User: The target is YnaB, an uncharacterized protein from Bacillus subtilis.

Target sequence: MEDATFHFKDPASPQEISDIEQKLGVTFPNDYKEFLLQHNGMEMFDGIEILSLEGIIEYNEVQDFPEGYVLIGYHFDGRYVIDTNKSKNGLGYMLYLDSIDDIEDAINLDSNFEIWFDMLVSLNGTKYWEVNPNLQEYYKLVSE

Starting binder sequence: SPLTKEESIEKKKLFGRILNRLQEIVDSSNDVEEREKVSLQKFLNKLKGILPVSKDVKKFGRRLQRFLSYVLQVFKKAGNKEAAKEIKELLAQ

Computed backbone of the complex, before any changes:
């Protein structure tokens, strides 16, 4: 449990974010970009990693996702993905996949990045969609 | 392309044999961390539960390939070259 809480990384620049958006052919959601401007990646709660922009390039090469889906983190034997097609339409865009599922099997968290991050921090890194689905619905409804 | 009924039956039999072999590899492992061994067993149980009722054999094959890749990474991290080699051979099937 030593040092399992938070490890924040240095900020990304706006240019670094834009370059990655262009390389991937996507537009990142504004709340996720705001996070990157403060921290280019992060580790927390012993096994949760939000990837740096460099990690995004490296690890997305092996995911074989359809266009518009971007792996942005790991949670031990699970993966966090942004569906940029949903974010363009103002919809909750965070997805969770275990290590063996394809994108069509993803659990839709019905959350933006900010809500997802706040939920994980508030619940000490608990995969809250697995423990109490009503918490996910409640926070979705009150987060605006 | 769609598989025939006979091809699907044969693919399911192959998948079952691969899962059985993977179970043996996991059970005999002494060099994998406990939480990783728990994770491997969770995925084995999930795949063993899906296989008999799966109607989409090609989708199951993709799940199994992804699992084999995950197992390979775990055993490479553990430094078990013999297990990693066998897992690579299972992937080639």
């Amino acid at each position: 449990m030593e040092d399992a809480t938070f490890h924040f990384k240095d900020p990304a620049s706006p240019q670094e974010i834009s370059d990655i958006e262009q390389k991937l052919g996507v537009t990142f959601p504004n709340d996720y970009k705001e996070f990157l401007l403060q921290h280019n990646g992060m580790e927390m709660f012993d096994g949760i990693e939000i990837l740096s922009l460099e990690g995004i390039i490296e690890y997305n090469e092996v995911q074989d996702f359809p266009e518009g889906y971007v792996l942005i983190g790991y949670h031990f034997d699970g993966r966090y993905v942004i569906d940029t097609n949903k974010s363009k339409n103002g919809l909750g865009y965070m997805l969770y996949l275990d290590s063996i599922d394809d994108i069509e099997d993803a659990i839709n968290l019905d959350s933006n990045f900010e809500i997802w991050f706040d939920m994980l921090v508030s619940l000490n890194g608990t995969k809250y969609w697995e423990v109490n689905p009503n918490l996910q619905e409640y926070y979705k409804l009150v987060s605006e | 392309s769609p598989l025939t009924k006979e091809e699907s039956i044969e693919k399911k039999k192959l998948f079952g044999r691969i899962l059985n072999r993977l179970q043996e590899i996991v059970d005999s492992s002494n060099d994998v961390e406990e939480r990783e061994k728990v994770s491997l067993q969770k995925f084995l149980n999930k795949l063993k539960g899906i296989l008999p009722v799966s109607k989409d054999v090609k989708k199951f094959g993709r799940r199994l390939q992804r699992f084999l890749s995950y197992v390979l990474q775990v055993f490479k991290k553990a430094g078990n070259k013999e297990a990693a080699k066998e897992i690579k051979e299972l992937l080639a099937q």

Model: All structures and outcomes here are predictions, so experiments might show something different.

User: Is the F43->N + G49->E + R63->Q + Q73->F variant a weaker or stronger partner for the target?

Model: Neither, the prediction suggests, so the starting binder remains the template. The binder's F43 lies against target D77, D98, S99 and I100, whereas N43 keeps only D77, adding a hydrogen bond to it. Binder position 63 trades salt bridges with target D101 and D105 for packing against I100. The binder shifts, and its new F73 reaches target E49, L51, Y59 and Y74, while its own position 49 stays out of contact. Gains and losses may cancel.

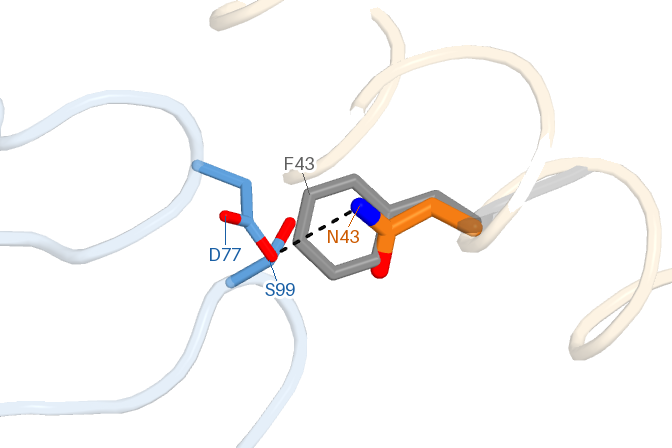
F43->N near target D77 and S99, with the old binder overlaid on the new pose, the old side chain gray, the new one orange and target residues blue. Dashes in these pictures mark polar contacts in a single prediction; the text goes by what most predictions agree on, which may be fewer bonds.

User: Hypothetically, would E33->S make this binder worse at binding the target or better?

Model: Neither better nor worse, as modelled, and the edit is not kept. Neither side chain at this binder loop position holds a lasting contact with the target. Elsewhere, binder R35 gains a hydrogen bond to the backbone of target D46, and binder R66 moves its hydrogen bond from the backbone of target I100 to that of target Q63.

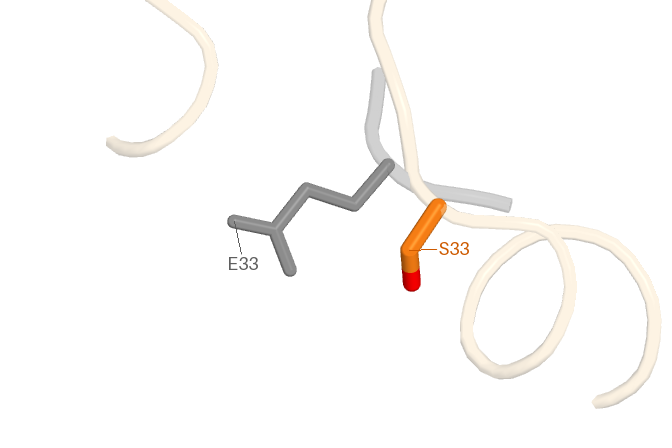
E33->S, with no target residue near enough to show.

User: Would the F43->N variant outcompete the template for the target?

Model: No, it is predicted to lose by a wide margin. Without the ring on its second helix resting against target D77 and the D98 to I100 stretch, the binder cannot be placed reliably. The template's pose probably depends on that packing, and the accompanying edits in the first step seem to offset its loss.

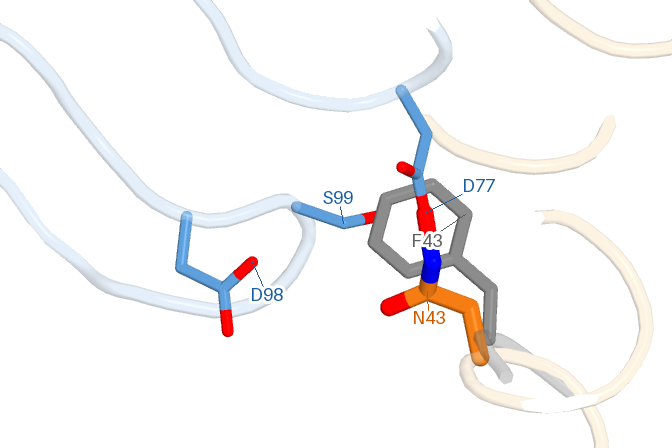
F43->N near target D77, D98 and S99, with the old binder overlaid on the new pose.

User: Is the F43->D variant a weaker or stronger partner?

Model: Weaker, by the prediction. Aspartate removes the same ring and brings a negative charge toward target D77 and D98, which may repel it. No dependable pose emerges, so contacts cannot explain why the setback is smaller than with asparagine.

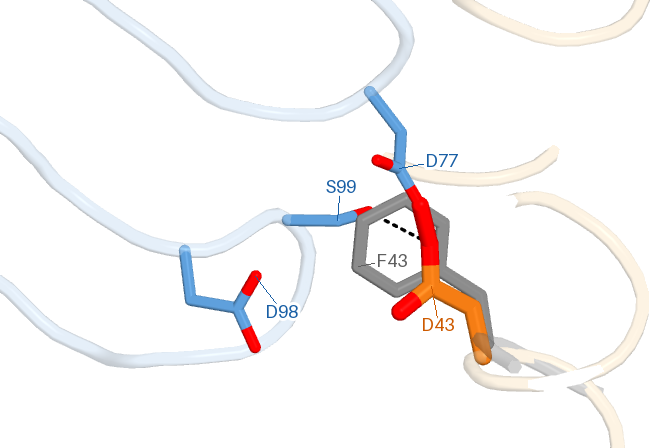
F43->D near target D77, D98 and S99, with the old binder overlaid on the new pose.

User: Would F43->L make binding worse or better?

Model: Worse, as computed. Leucine still touches target D77 and D98 but not S99 or I100. Binder S39 also loses its packing with target F76 and its hydrogen bond to D77, and binder R62 loses its salt bridge to target D102. Being hydrophobic seems insufficient in this pose, where the broader ring covers more of the target.

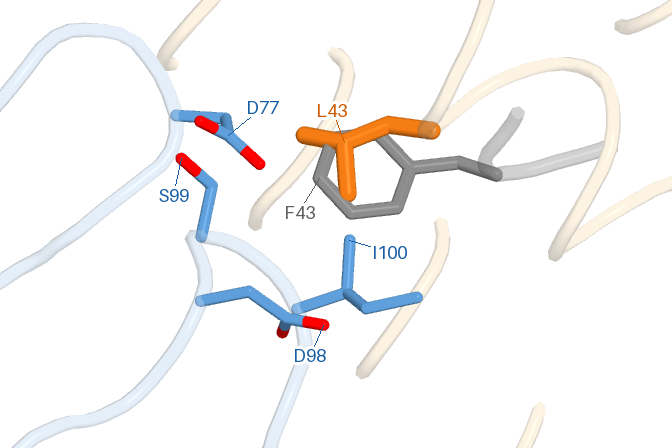
F43->L beside target D77, D98, S99 and I100.

User: Would the R63->L variant outcompete the template?

Model: No, it is expected to lose heavily. R63, on the binder's third helix, forms salt bridges with target D101 and D105, and the variant has no trustworthy placement. Leucine can neither pair with those acids nor hydrogen-bond through its side chain, which is plausibly costly when nothing else compensates.

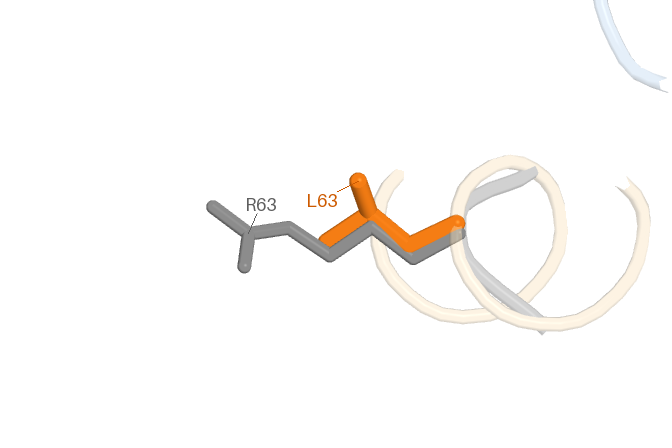
R63->L, with the old binder overlaid on the new pose and no target residue near enough to show.

User: Is the F67->Y variant a weaker or stronger partner?

Model: Much weaker, it appears from the prediction. F67, also on the binder's third helix, rests against target I100. Tyrosine adds only a hydroxyl, yet the binding position becomes uncertain. The spot may lack room or a hydrogen-bond partner for that polar group.

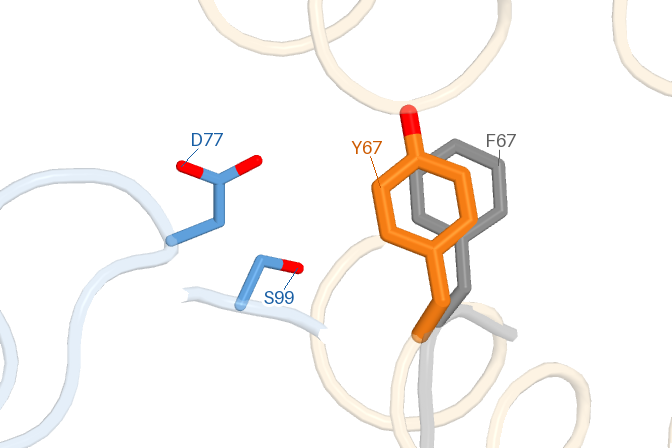
F67->Y near target D77 and S99, with the old binder overlaid on the new pose.

User: Hypothetically, would S39->T + I50->L + R63->Q + Q73->L make binding worse or better?

Model: Worse, as modelled. On the binder's second helix, T39 still meets target F76 and D77 but lacks serine's hydrogen bond to D77, and L50 just grazes target I100. Binder Q63 again packs against I100 in place of the salt bridges, and binder L73 newly reaches target E49, Y59 and Y74. The pose shifts, separating binder R35, K42 and F43 from target F76, D77 and D98, respectively. A looser hold around D77 may matter, but no single edit can be blamed.

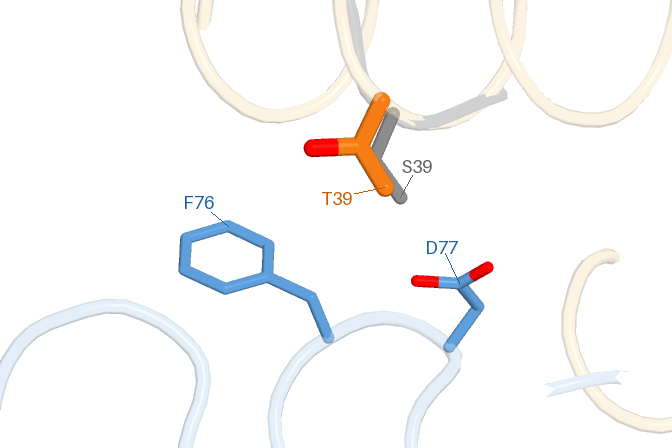
S39->T near target F76 and D77, with the old binder overlaid on the new pose.

User: Would the F67->V variant outcompete the template?

Model: No, it is predicted to fall far behind, with no clear way of docking. Valine is hydrophobic but may be too short to replace the ring against target I100. Together with the tyrosine result, this suggests the position needs both the size and the nonpolar character of phenylalanine.

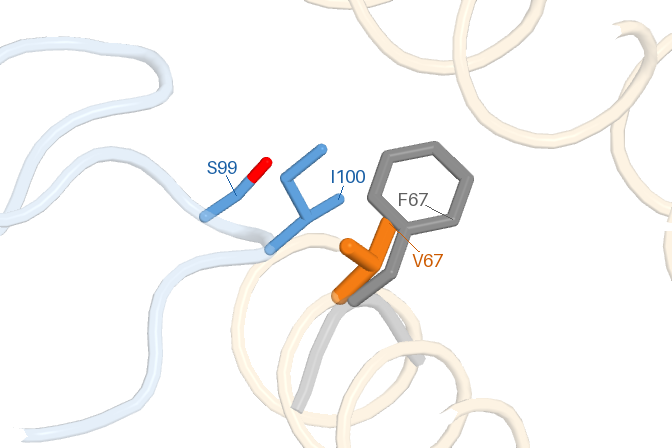
F67->V near target S99 and I100, with the old binder overlaid on the new pose.

User: Is the R66->N variant a weaker or stronger partner?

Model: Apparently neither, as computed, so the template is unchanged. R66, on the binder's third helix, packs against target I100, hydrogen-bonds to its backbone and pairs with D102, but sits near the target's positive R79. Asparagine keeps the I100 contacts and hydrogen-bonds to target D102 and the D101 backbone. Binder K59 gains a salt bridge to D102, while binder K46 and R63 lose theirs to D101. Relief from repulsion may balance the lost attraction.

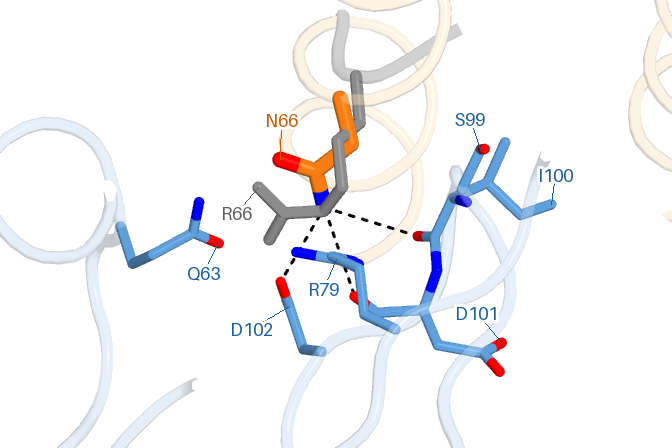
R66->N among target Q63, R79, S99, I100, D101 and D102.

User: Would E33->S + R63->Q + Q65->K + K76->R make binding worse or better?

Model: Far better, by the prediction, and this variant becomes the template. Previously idle binder positions engage: S33 hydrogen-bonds to target D46, K65 brushes target V62, and R76, on the third helix, forms a salt bridge with target E58 and a hydrogen bond with Y59. Binder Q63 gives up arginine's salt bridges and lies against target I100.

The pose shifts, bringing binder R62 to target D64, binder R66 to the backbone of target Q63, and binder Y70 to target Y74. Binder R35 and K42 lose their salt bridges, and F43 leaves target D98. Reaching the target helix carrying E58 and Y59 plausibly helps, though the credit belongs to the edits as a set.

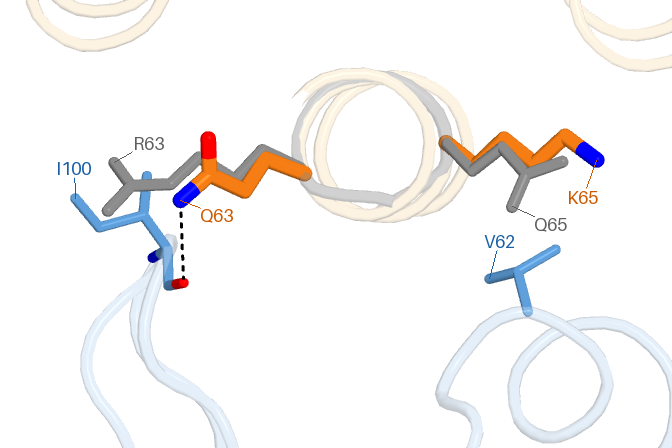
R63->Q + Q65->K near target V62 and I100, with the old binder overlaid on the new pose.

User: Would the S69->A variant outcompete this template?

Model: Yes, it is predicted to, and the edit is carried forward. Both side chains, on the binder's third helix, only skim target Y59, V62, Q63 and Y74, so the contacts do not explain the gain. Alanine favors helices and may better suit this largely nonpolar patch.

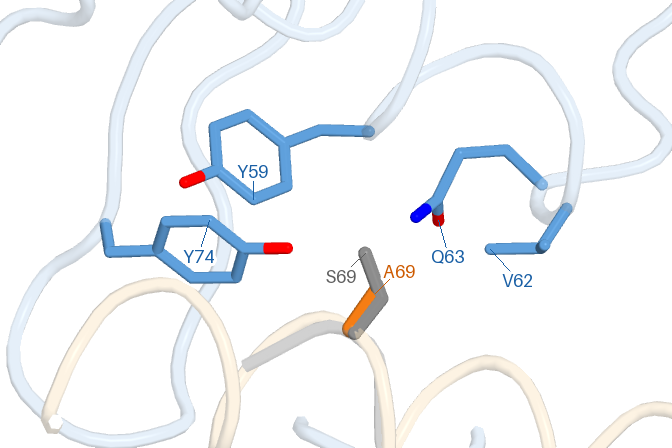
S69->A beside target Y59, V62, Q63 and Y74.

User: Is the R62->Y variant a weaker or stronger partner?

Model: Slightly weaker, as modelled, so arginine stays. R62, on the binder's third helix, lies against target D64 and forms a salt bridge with it, while tyrosine finds no lasting partner. The charge pair seems to make a modest contribution.

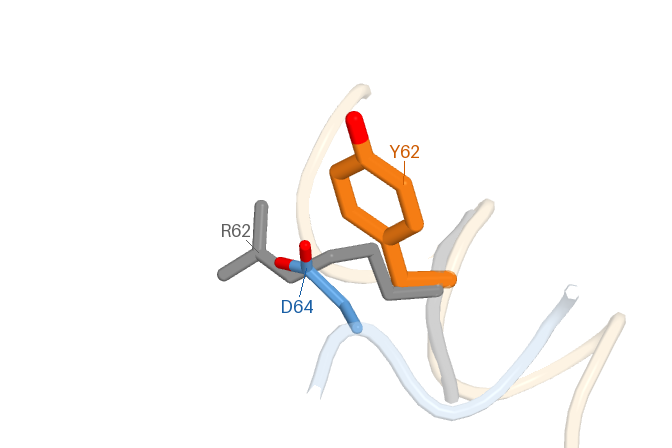
R62->Y beside target D64.

User: Hypothetically, would F43->N make the current template worse at binding or better?

Model: Better, the prediction says, and the edit is kept. Here binder F43 rests against target D77, S99 and I100. N43 lets go of I100 but stays against D77 and hydrogen-bonds to both D77 and S99. Binder K42 regains its salt bridge with target D77, and binder R66 settles against target I100 and D102, while binder K65 leaves target V62. The same edit is very harmful in the starting binder, so the shifted pose probably depends less on the ring and lets an amide pair with these polar residues.

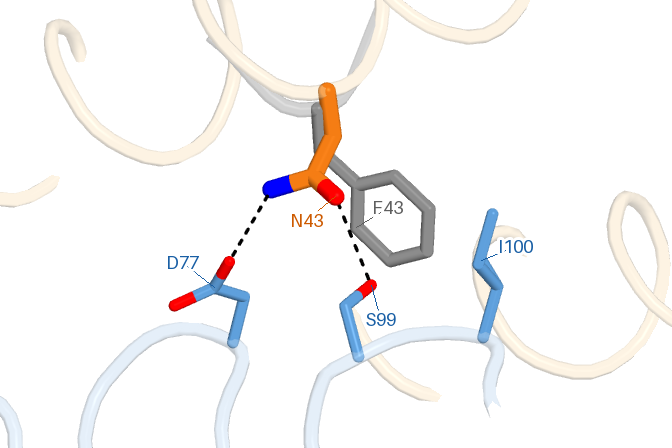
F43->N beside target D77, S99 and I100.

User: Which design ranks highest overall, and what does this target want from a binder?

Model: The design carrying E33->S + F43->N + R63->Q + Q65->K + S69->A + K76->R ranks highest, with far better predicted binding than the start.

Its sequence: SPLTKEESIEKKKLFGRILNRLQEIVDSSNDVSEREKVSLQKNLNKLKGILPVSKDVKKFGRQLKRFLAYVLQVFRKAGNKEAAKEIKELLAQ

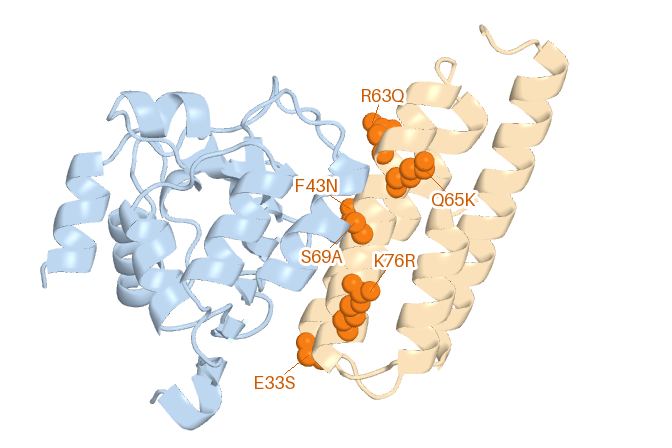
The whole final complex, with the target pale blue, the binder pale orange and side chains that differ from the start as orange spheres.

The predictions favor a binder whose second and third helices cover the target's exposed hydrophobic residues while offering positive charges and hydrogen bonds to the surrounding acids. On the second helix, binder R35, E36 and S39 cover target F76, while binder S39, K42 and N43 engage target D77. Binder K46, L47, Q63 and R66 surround target I100. On the third helix, binder Y70, L72 and Q73 meet the patch around target Y59 and Y74, and alanine is preferred to serine at binder position 69. Arginines at binder positions 62, 66 and 76 pair with target D64, D102 and E58, respectively, although asparagine serves about equally at 66 in the starting binder.

The predictions disfavor tyrosine or valine at binder position 67 and leucine at 63 in the starting binder and, mildly, tyrosine at 62 in the shifted pose. Binder position 43 depends on context: they favor phenylalanine over leucine, aspartate or asparagine in the starting pose, but asparagine over phenylalanine once the binder reaches target E58 and Y59.